A nanobody against a DUF4476 domain-containing protein

How does a nanobody cover a surface that is part oily and part charged? The site on this DUF4476 domain-containing protein from a Bacteroidota bacterium is mostly helical, with aliphatic and aromatic side chains lying among serines, glutamates and a lysine. A binder has to shield the nonpolar parts from water without leaving polar groups buried and unpaired.

The target sequence: MRGAWMLLVMGSLWGQSCIVASMSEVEFNYFRMEVASQSIESSRIALLKAVLPEHCLSAAQLRDLLWTLDYESSRVEVLRFAADRVYNPATLHEILEPLFTTESGKREFERWWEKWQKSRSKK

The starting nanobody: EVQLVESGGGLVQPGGSLRLSCAASGVISNIYAMGWFRQAPGKGREFVATHRRRGGVDRTNYADSVKGRFTISRDNAGNSVYLQMNSLRAEDTAVYYCLFLERVGVIPPRYIIYWGQGTQVTVSS

Predicted structure:
Amino acid sequence: MRGAWMLLVMGSLWGQSCIVASMSEVEFNYFRMEVASQSIESSRIALLKAVLPEHCLSAAQLRDLLWTLDYESSRVEVLRFAADRVYNPATLHEILEPLFTTESGKREFERWWEKWQKSRSKK
Amino acid sequence: EVQLVESGGGLVQPGGSLRLSCAASGVISNIYAMGWFRQAPGKGREFVATHRRRGGVDRTNYADSVKGRFTISRDNAGNSVYLQMNSLRAEDTAVYYCLFLERVGVIPPRYIIYWGQGTQVTVSS
């Protein structure tokens, strides 16, 4: 995967389709630990929203970042923000469902999933 | 000992405008991003906008609730960030916090968040 395909995809990571995770396993683990180390939730959200627009993620990587958030409402907030950065989006529902255990959290997650799926199918 | 100081908040009528400023009191050697969050009474901090400059290219992101009304910008020196708020509504009433995000290291990069103390914006007749 060297030639023009790699250059075109890599050169468009910011606001174009993702095809591969942009962080190594080591870089991702450090970032996740740094997010988790923030003492207040708004700092975790700020860090995620500032950094994630420049990266592509697997569904599992997004799951692990959402686990750093204490509130299910925060998890949905970041999910809405970052879902388009996930390169394997078909797996998102299965992988993320365990993050939502309250009635309101489950409802918000499923509502987001339905709307997001519709917006993707129109493209 | 870097401190962020917001200014420009106040009372304004619906439909009015305000410009918020935030300045760093010291040197932050590698600013990765700047931004604004807000907190209405009894609610958590809500994302408003981020600004990031990489390789001379500016990138901005906005919450859906403020797109087209708010504009984030920075000075060339990178020690100040601004939020131009137009067409203000009652639901924009909040304490507005600026933040600077410093990137330290290369492999792996690490991040330090600096928060401002907040400035009150009240939109009321």

Residues are numbered sequentially along each chain, not by an antibody scheme. All structures and binding effects here come from calculation rather than experiment. Each round mutates the current lead, the best design so far, and is compared with it.

1. What does Tyr32Phe do in CDR1? It is predicted to bind better and becomes the current lead. The tyrosine lies against target Val51 and Glu54; phenylalanine keeps that seat and also reaches target Ala50. Losing the hydroxyl probably lets the ring settle more easily beside these small nonpolar residues.

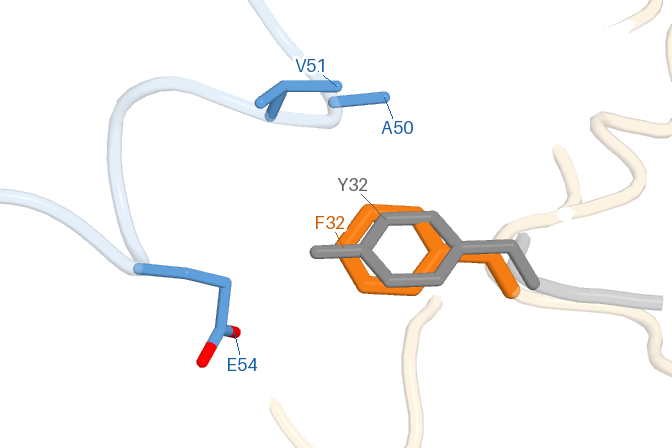
Tyr32Phe beside target Ala50, Val51 and Glu54, with the old side chain gray, the new one orange and target residues blue. Dashes in these pictures mark polar contacts in a single prediction; the discussion ignores those that don't recur across predictions.

2. How does Arg110Ala fare in CDR3? The calculation disfavors it, and Arg110 stays. Arginine rests against target Tyr30 and Glu34, whereas alanine only grazes Glu34. A long, positive side chain seems well suited to spanning an aromatic ring and a neighboring acid.

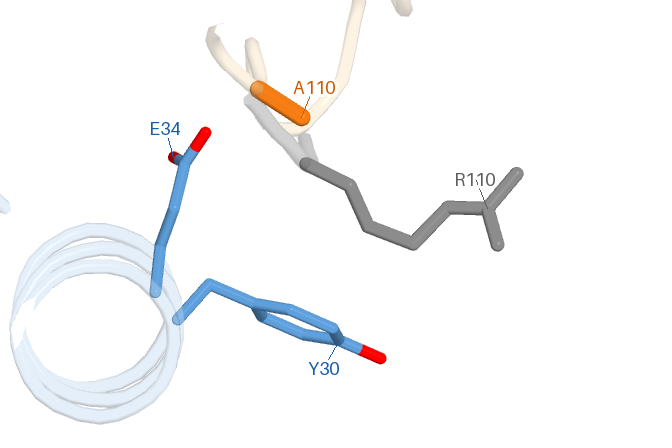
Arg110Ala with target Tyr30 and Glu34.

3. What comes of Arg54Thr/Leu99Ala, in CDR2 and CDR3? The pair comes out far behind in the prediction and is dropped. Binder Arg54 forms a salt bridge with target Glu54, which threonine hardly reaches. Leu99 brushes target Ala46, and alanine loses even that. Either mutation could contribute, and this round cannot separate them.

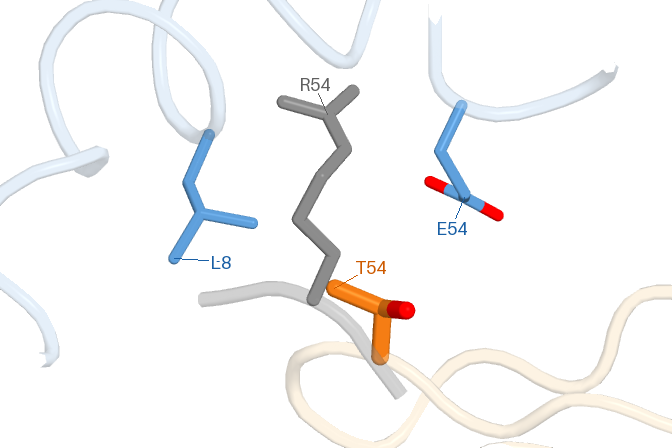
Arg54Thr with target Leu8 and Glu54.

4. What is the effect of Leu101Ile/Pro108Phe, both in CDR3? The design is predicted to bind much better and takes over as the current lead. Isoleucine meets target Leu47, as leucine did. Position 108 keeps target Tyr30 while trading Glu27 for Val26, a more natural neighbor for a hydrocarbon. The gain belongs to the pair, and might reflect closer nonpolar fit or a change in loop shape.

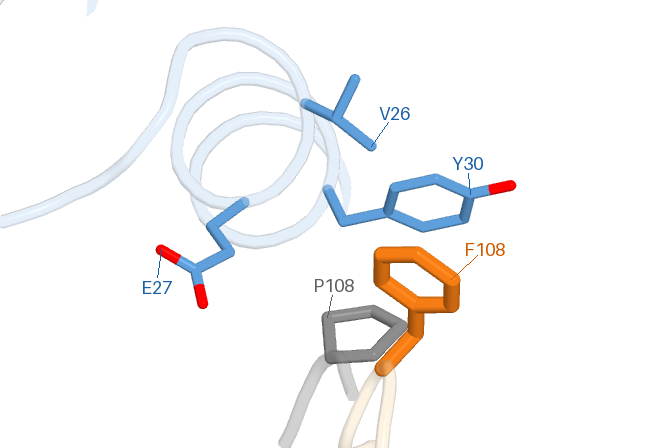
Pro108Phe with target Val26, Glu27 and Tyr30.

5. What happens with Phe108Ala? The prediction is essentially unchanged, so the current lead keeps Phe108. Alanine loses target Val26 but still touches Tyr30. The large ring therefore looks dispensable, suggesting that round 4 owes more to Ile101, to the removal of proline, or to both.

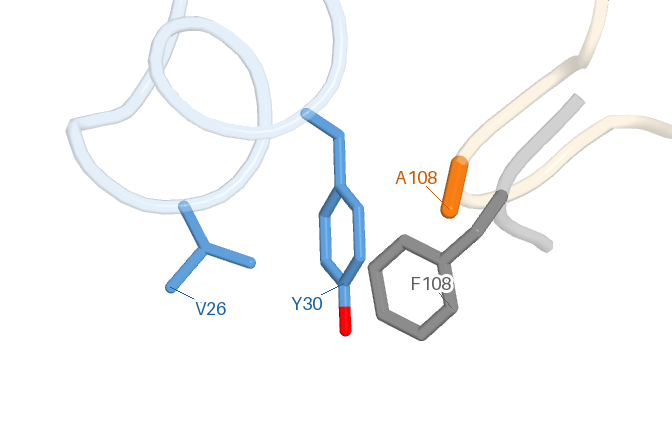
Phe108Ala with target Val26 and Tyr30.

6. How does the design respond to Ile113Ala, late in CDR3? This is computed to be strongly unfavorable and is discarded. Isoleucine sits against target Ser43. With alanine, the model cannot place the nanobody reliably, so no new contacts can be read. The branched side chain may brace the loop against the target helix.

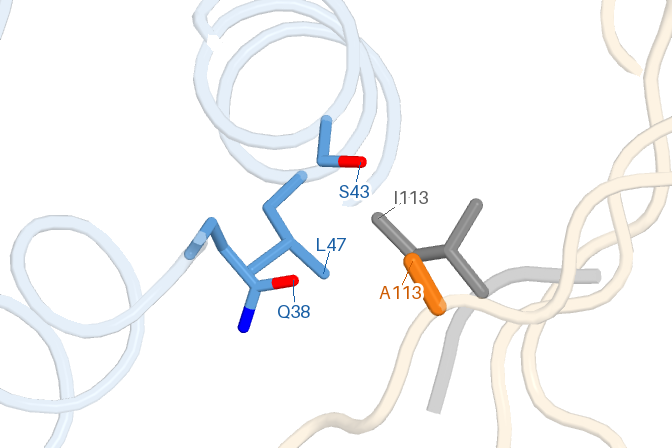
Ile113Ala with target Gln38, Ser43 and Leu47.

7. What about Thr50Ala/Pro109Phe, in CDR2 and CDR3? The pair comes out about level in the prediction and is not kept. Binder Thr50 only skims target Lys49, and alanine has no lasting contact. Proline and phenylalanine at 109 both just brush target Glu34. Both positions appear peripheral, although opposing effects could cancel.

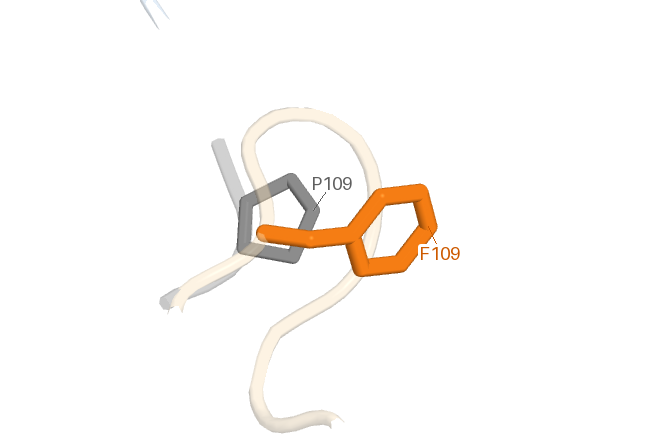
Pro109Phe, with no target residue close enough to be drawn.

8. What does Arg54Ile do in CDR2? The calculation favors it, and it joins the current lead. Isoleucine gives up arginine's salt bridge and lies against target Glu54. Binder Arg59 now pairs with that acid, while binder Arg52 loses its own bridge to it. The glutamate thus keeps a partner, and the gain may come from less crowding of positive charges around it.

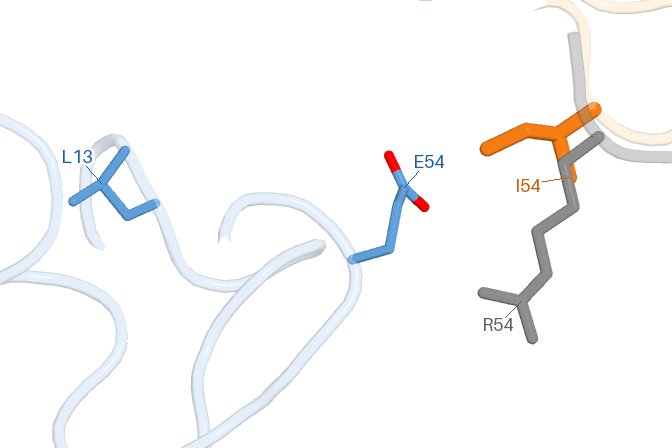
Arg54Ile with target Leu13 and Glu54.

9. How does Tyr111Leu/Ile113Val fare in CDR3? It is predicted to bind worse, and both original residues stay. Tyr111 lies against target Glu34 and Leu47, and its backbone hydrogen-bonds to target Glu34 and Gln38. Leucine keeps Leu47 and the bond to Glu34 but loses the rest. Valine at 113 still meets target Ser43 and adds Leu47. The visible losses are at 111, though neither mutation is tested alone.

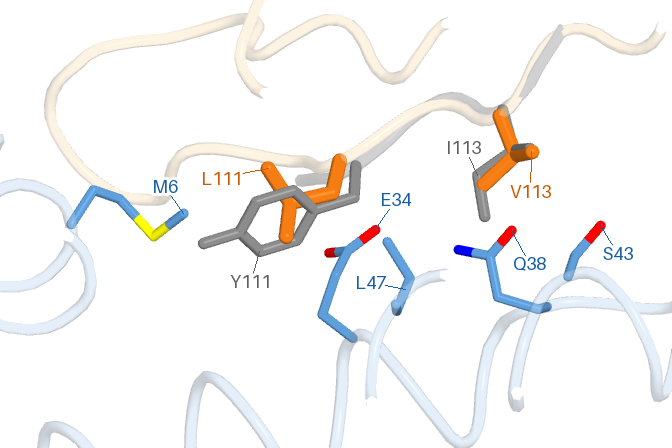
Tyr111Leu/Ile113Val with target Glu34, Gln38, Ser43 and Leu47, the old binder laid onto the new pose.

10. What follows from Arg52Lys/Ile101Leu, in CDR2 and CDR3? The calculation heavily disfavors the pair, which is set aside. Where Arg52 makes only glancing contact, lysine gains a salt bridge to target Glu54 and a hydrogen bond to the backbone of target Ala50. Leu101 still meets target Leu47, but binder Tyr111 loses its side-chain contact with target Glu34 and its bond to Gln38. New polar contacts evidently need not mean a better design. Undoing Ile101 may unsettle CDR3, but the lysine could also be responsible.

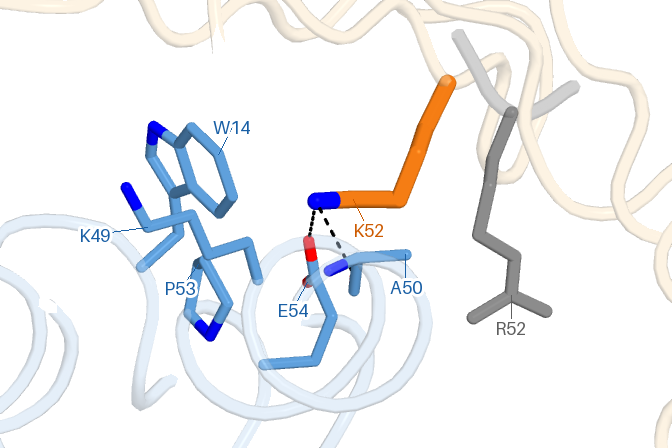
Arg52Lys with target Lys49, Ala50, Pro53 and Glu54.

11. What does Leu99Ala do by itself? It comes out behind in the prediction, so Leu99 remains. Only a faint contact with target Ala46 disappears, and binder Trp115 picks up that residue. The contacts hardly explain the loss; leucine may support the base of CDR3. This mutation probably accounts for part of the drop in round 3.

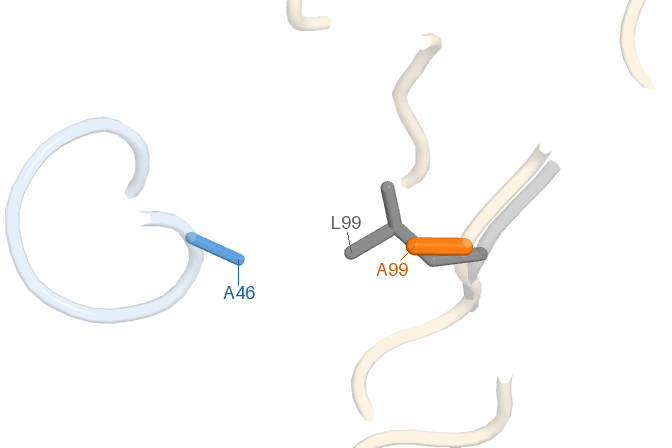
Leu99Ala with target Ala46.

12. How about Met34Ser in CDR1? The calculation is indifferent to it, and binder Met34 is retained. Neither side chain engages the target consistently. Contacts appear elsewhere, including a hydrogen bond from binder Arg52 to the backbone of target Ala50, but bring no net predicted benefit.

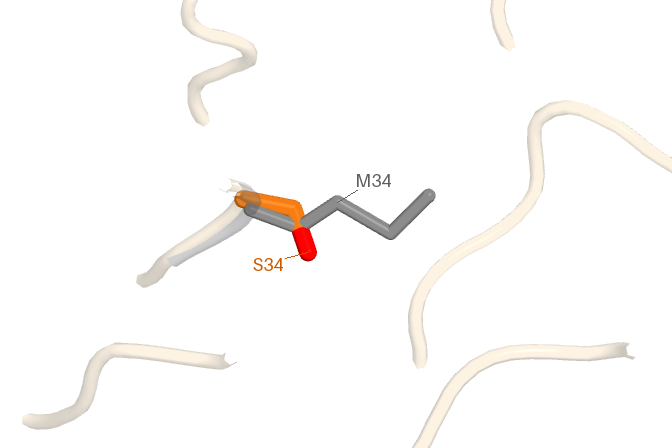
Met34Ser, with no target residue close enough to be drawn.

13. What is the result of Tyr111Ile? The mutant is predicted to bind far worse and is not carried forward. Isoleucine still touches target Glu34 and Leu47, but the backbone hydrogen bonds to Glu34 and Gln38 vanish, and binder Arg110 slips off Glu34. Together with round 9, this suggests that tyrosine holds the main chain in bonding position in a way these aliphatic residues do not.

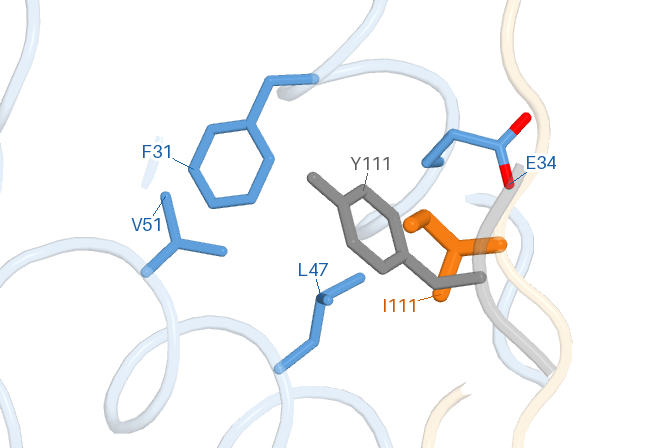
Tyr111Ile with target Phe31, Glu34, Leu47 and Val51.

14. What does Phe108Tyr bring? It is computed to be roughly neutral, leaving the current lead in place. Both rings lie against target Val26 and Tyr30, and the hydroxyl finds no hydrogen-bond partner on the target. As with alanine in round 5, the position appears permissive.

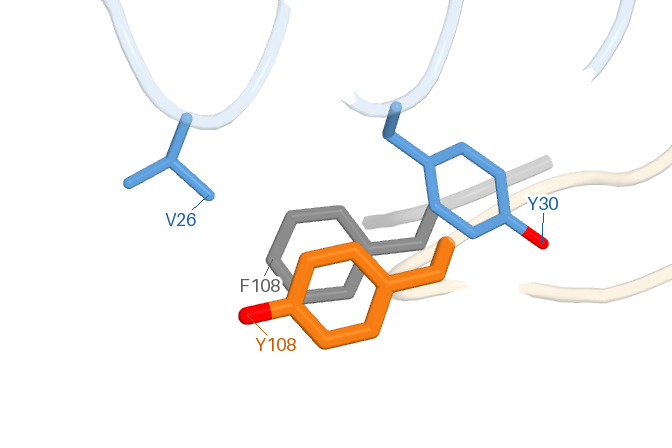
Phe108Tyr with target Val26 and Tyr30.

15. How does Ile54Val compare? Predicted binding stays about the same, and binder Ile54 is kept. The shorter valine scarcely reaches target Glu54, while binder Arg59 loses some contact with that acid but keeps its salt bridge. This fits the idea that round 8 gains more from removing arginine than from isoleucine's particular fit.

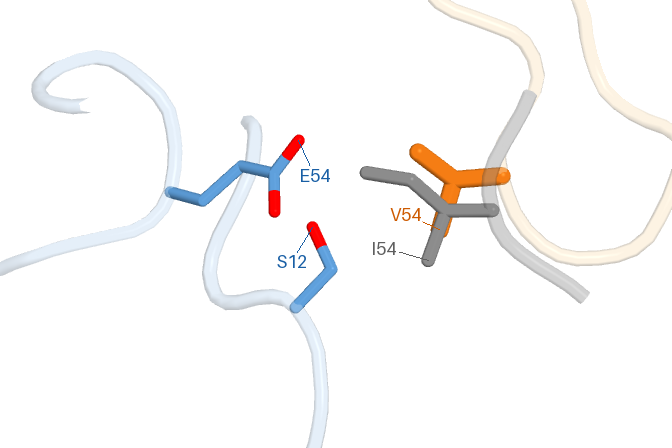
Ile54Val with target Ser12 and Glu54.

16. What does Ile101Thr/Pro109Gln do in CDR3? The combination is computed to be very unfavorable and is dropped. Threonine, smaller and more polar than isoleucine, loses target Leu47, and glutamine loses proline's faint touch on target Glu34. Since 109 appears to accept phenylalanine in round 7, the lost nonpolar contact at 101 is the likelier cause, though it is not isolated.

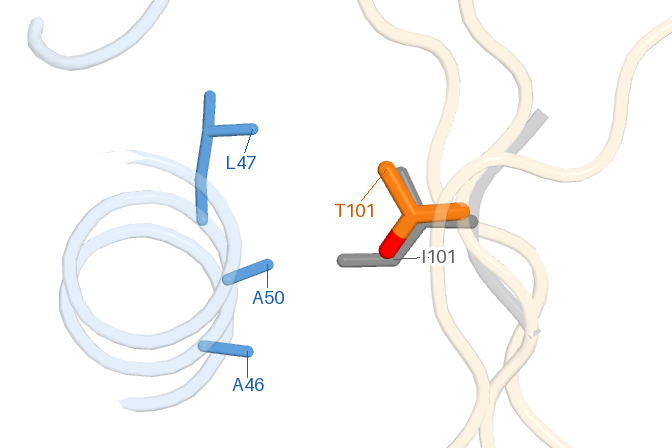
Ile101Thr with target Ala46, Leu47 and Ala50.

The best design overall is the lead from round 8, carrying Tyr32Phe/Arg54Ile/Leu101Ile/Pro108Phe. It is predicted to bind much better than the starting nanobody, and its interface is modelled with confidence.

Its sequence: EVQLVESGGGLVQPGGSLRLSCAASGVISNIFAMGWFRQAPGKGREFVATHRRIGGVDRTNYADSVKGRFTISRDNAGNSVYLQMNSLRAEDTAVYYCLFIERVGVIFPRYIIYWGQGTQVTVSS

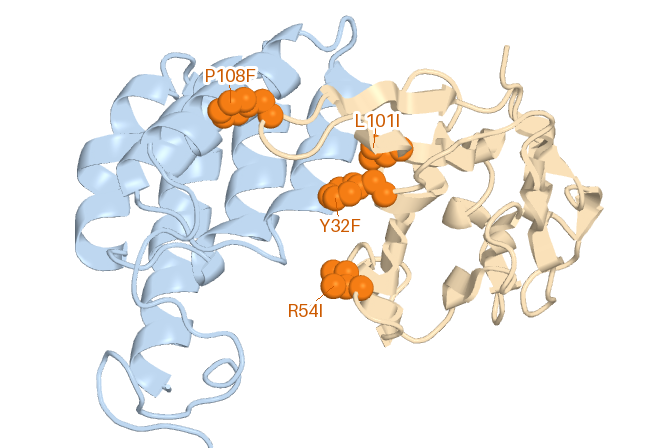
The final complex, with the target pale blue, the binder pale orange and side chains that differ from the start as orange spheres.

What, then, does this target want from a binder? The predictions favor a well-supported CDR3 around target Glu34, Ser43 and Leu47. That means tyrosine at binder position 111 with its backbone hydrogen bonds intact, a bulky aliphatic residue at 113, arginine at 110 beside target Glu34, and leucine at 99. Isoleucine looks best at 101, although that evidence comes only from paired mutations.

Elsewhere, the predictions favor phenylalanine at binder position 32 against target Val51, and isoleucine or valine at 54, with binder Arg59 supplying the countercharge to target Glu54. Binder framework residues Phe37, Arg45, Phe47, Asn61 and Trp115 complete the modelled interface but are untested. Position 108 accepts alanine, phenylalanine or tyrosine.

The calculations argue against trimming binder positions 99, 110 or 113 to alanine, replacing Tyr111 with an aliphatic residue and, less certainly, making 101 polar. They also warn against adding salt bridges for their own sake, since target Glu54 appears better served without a cluster of positive charges around it.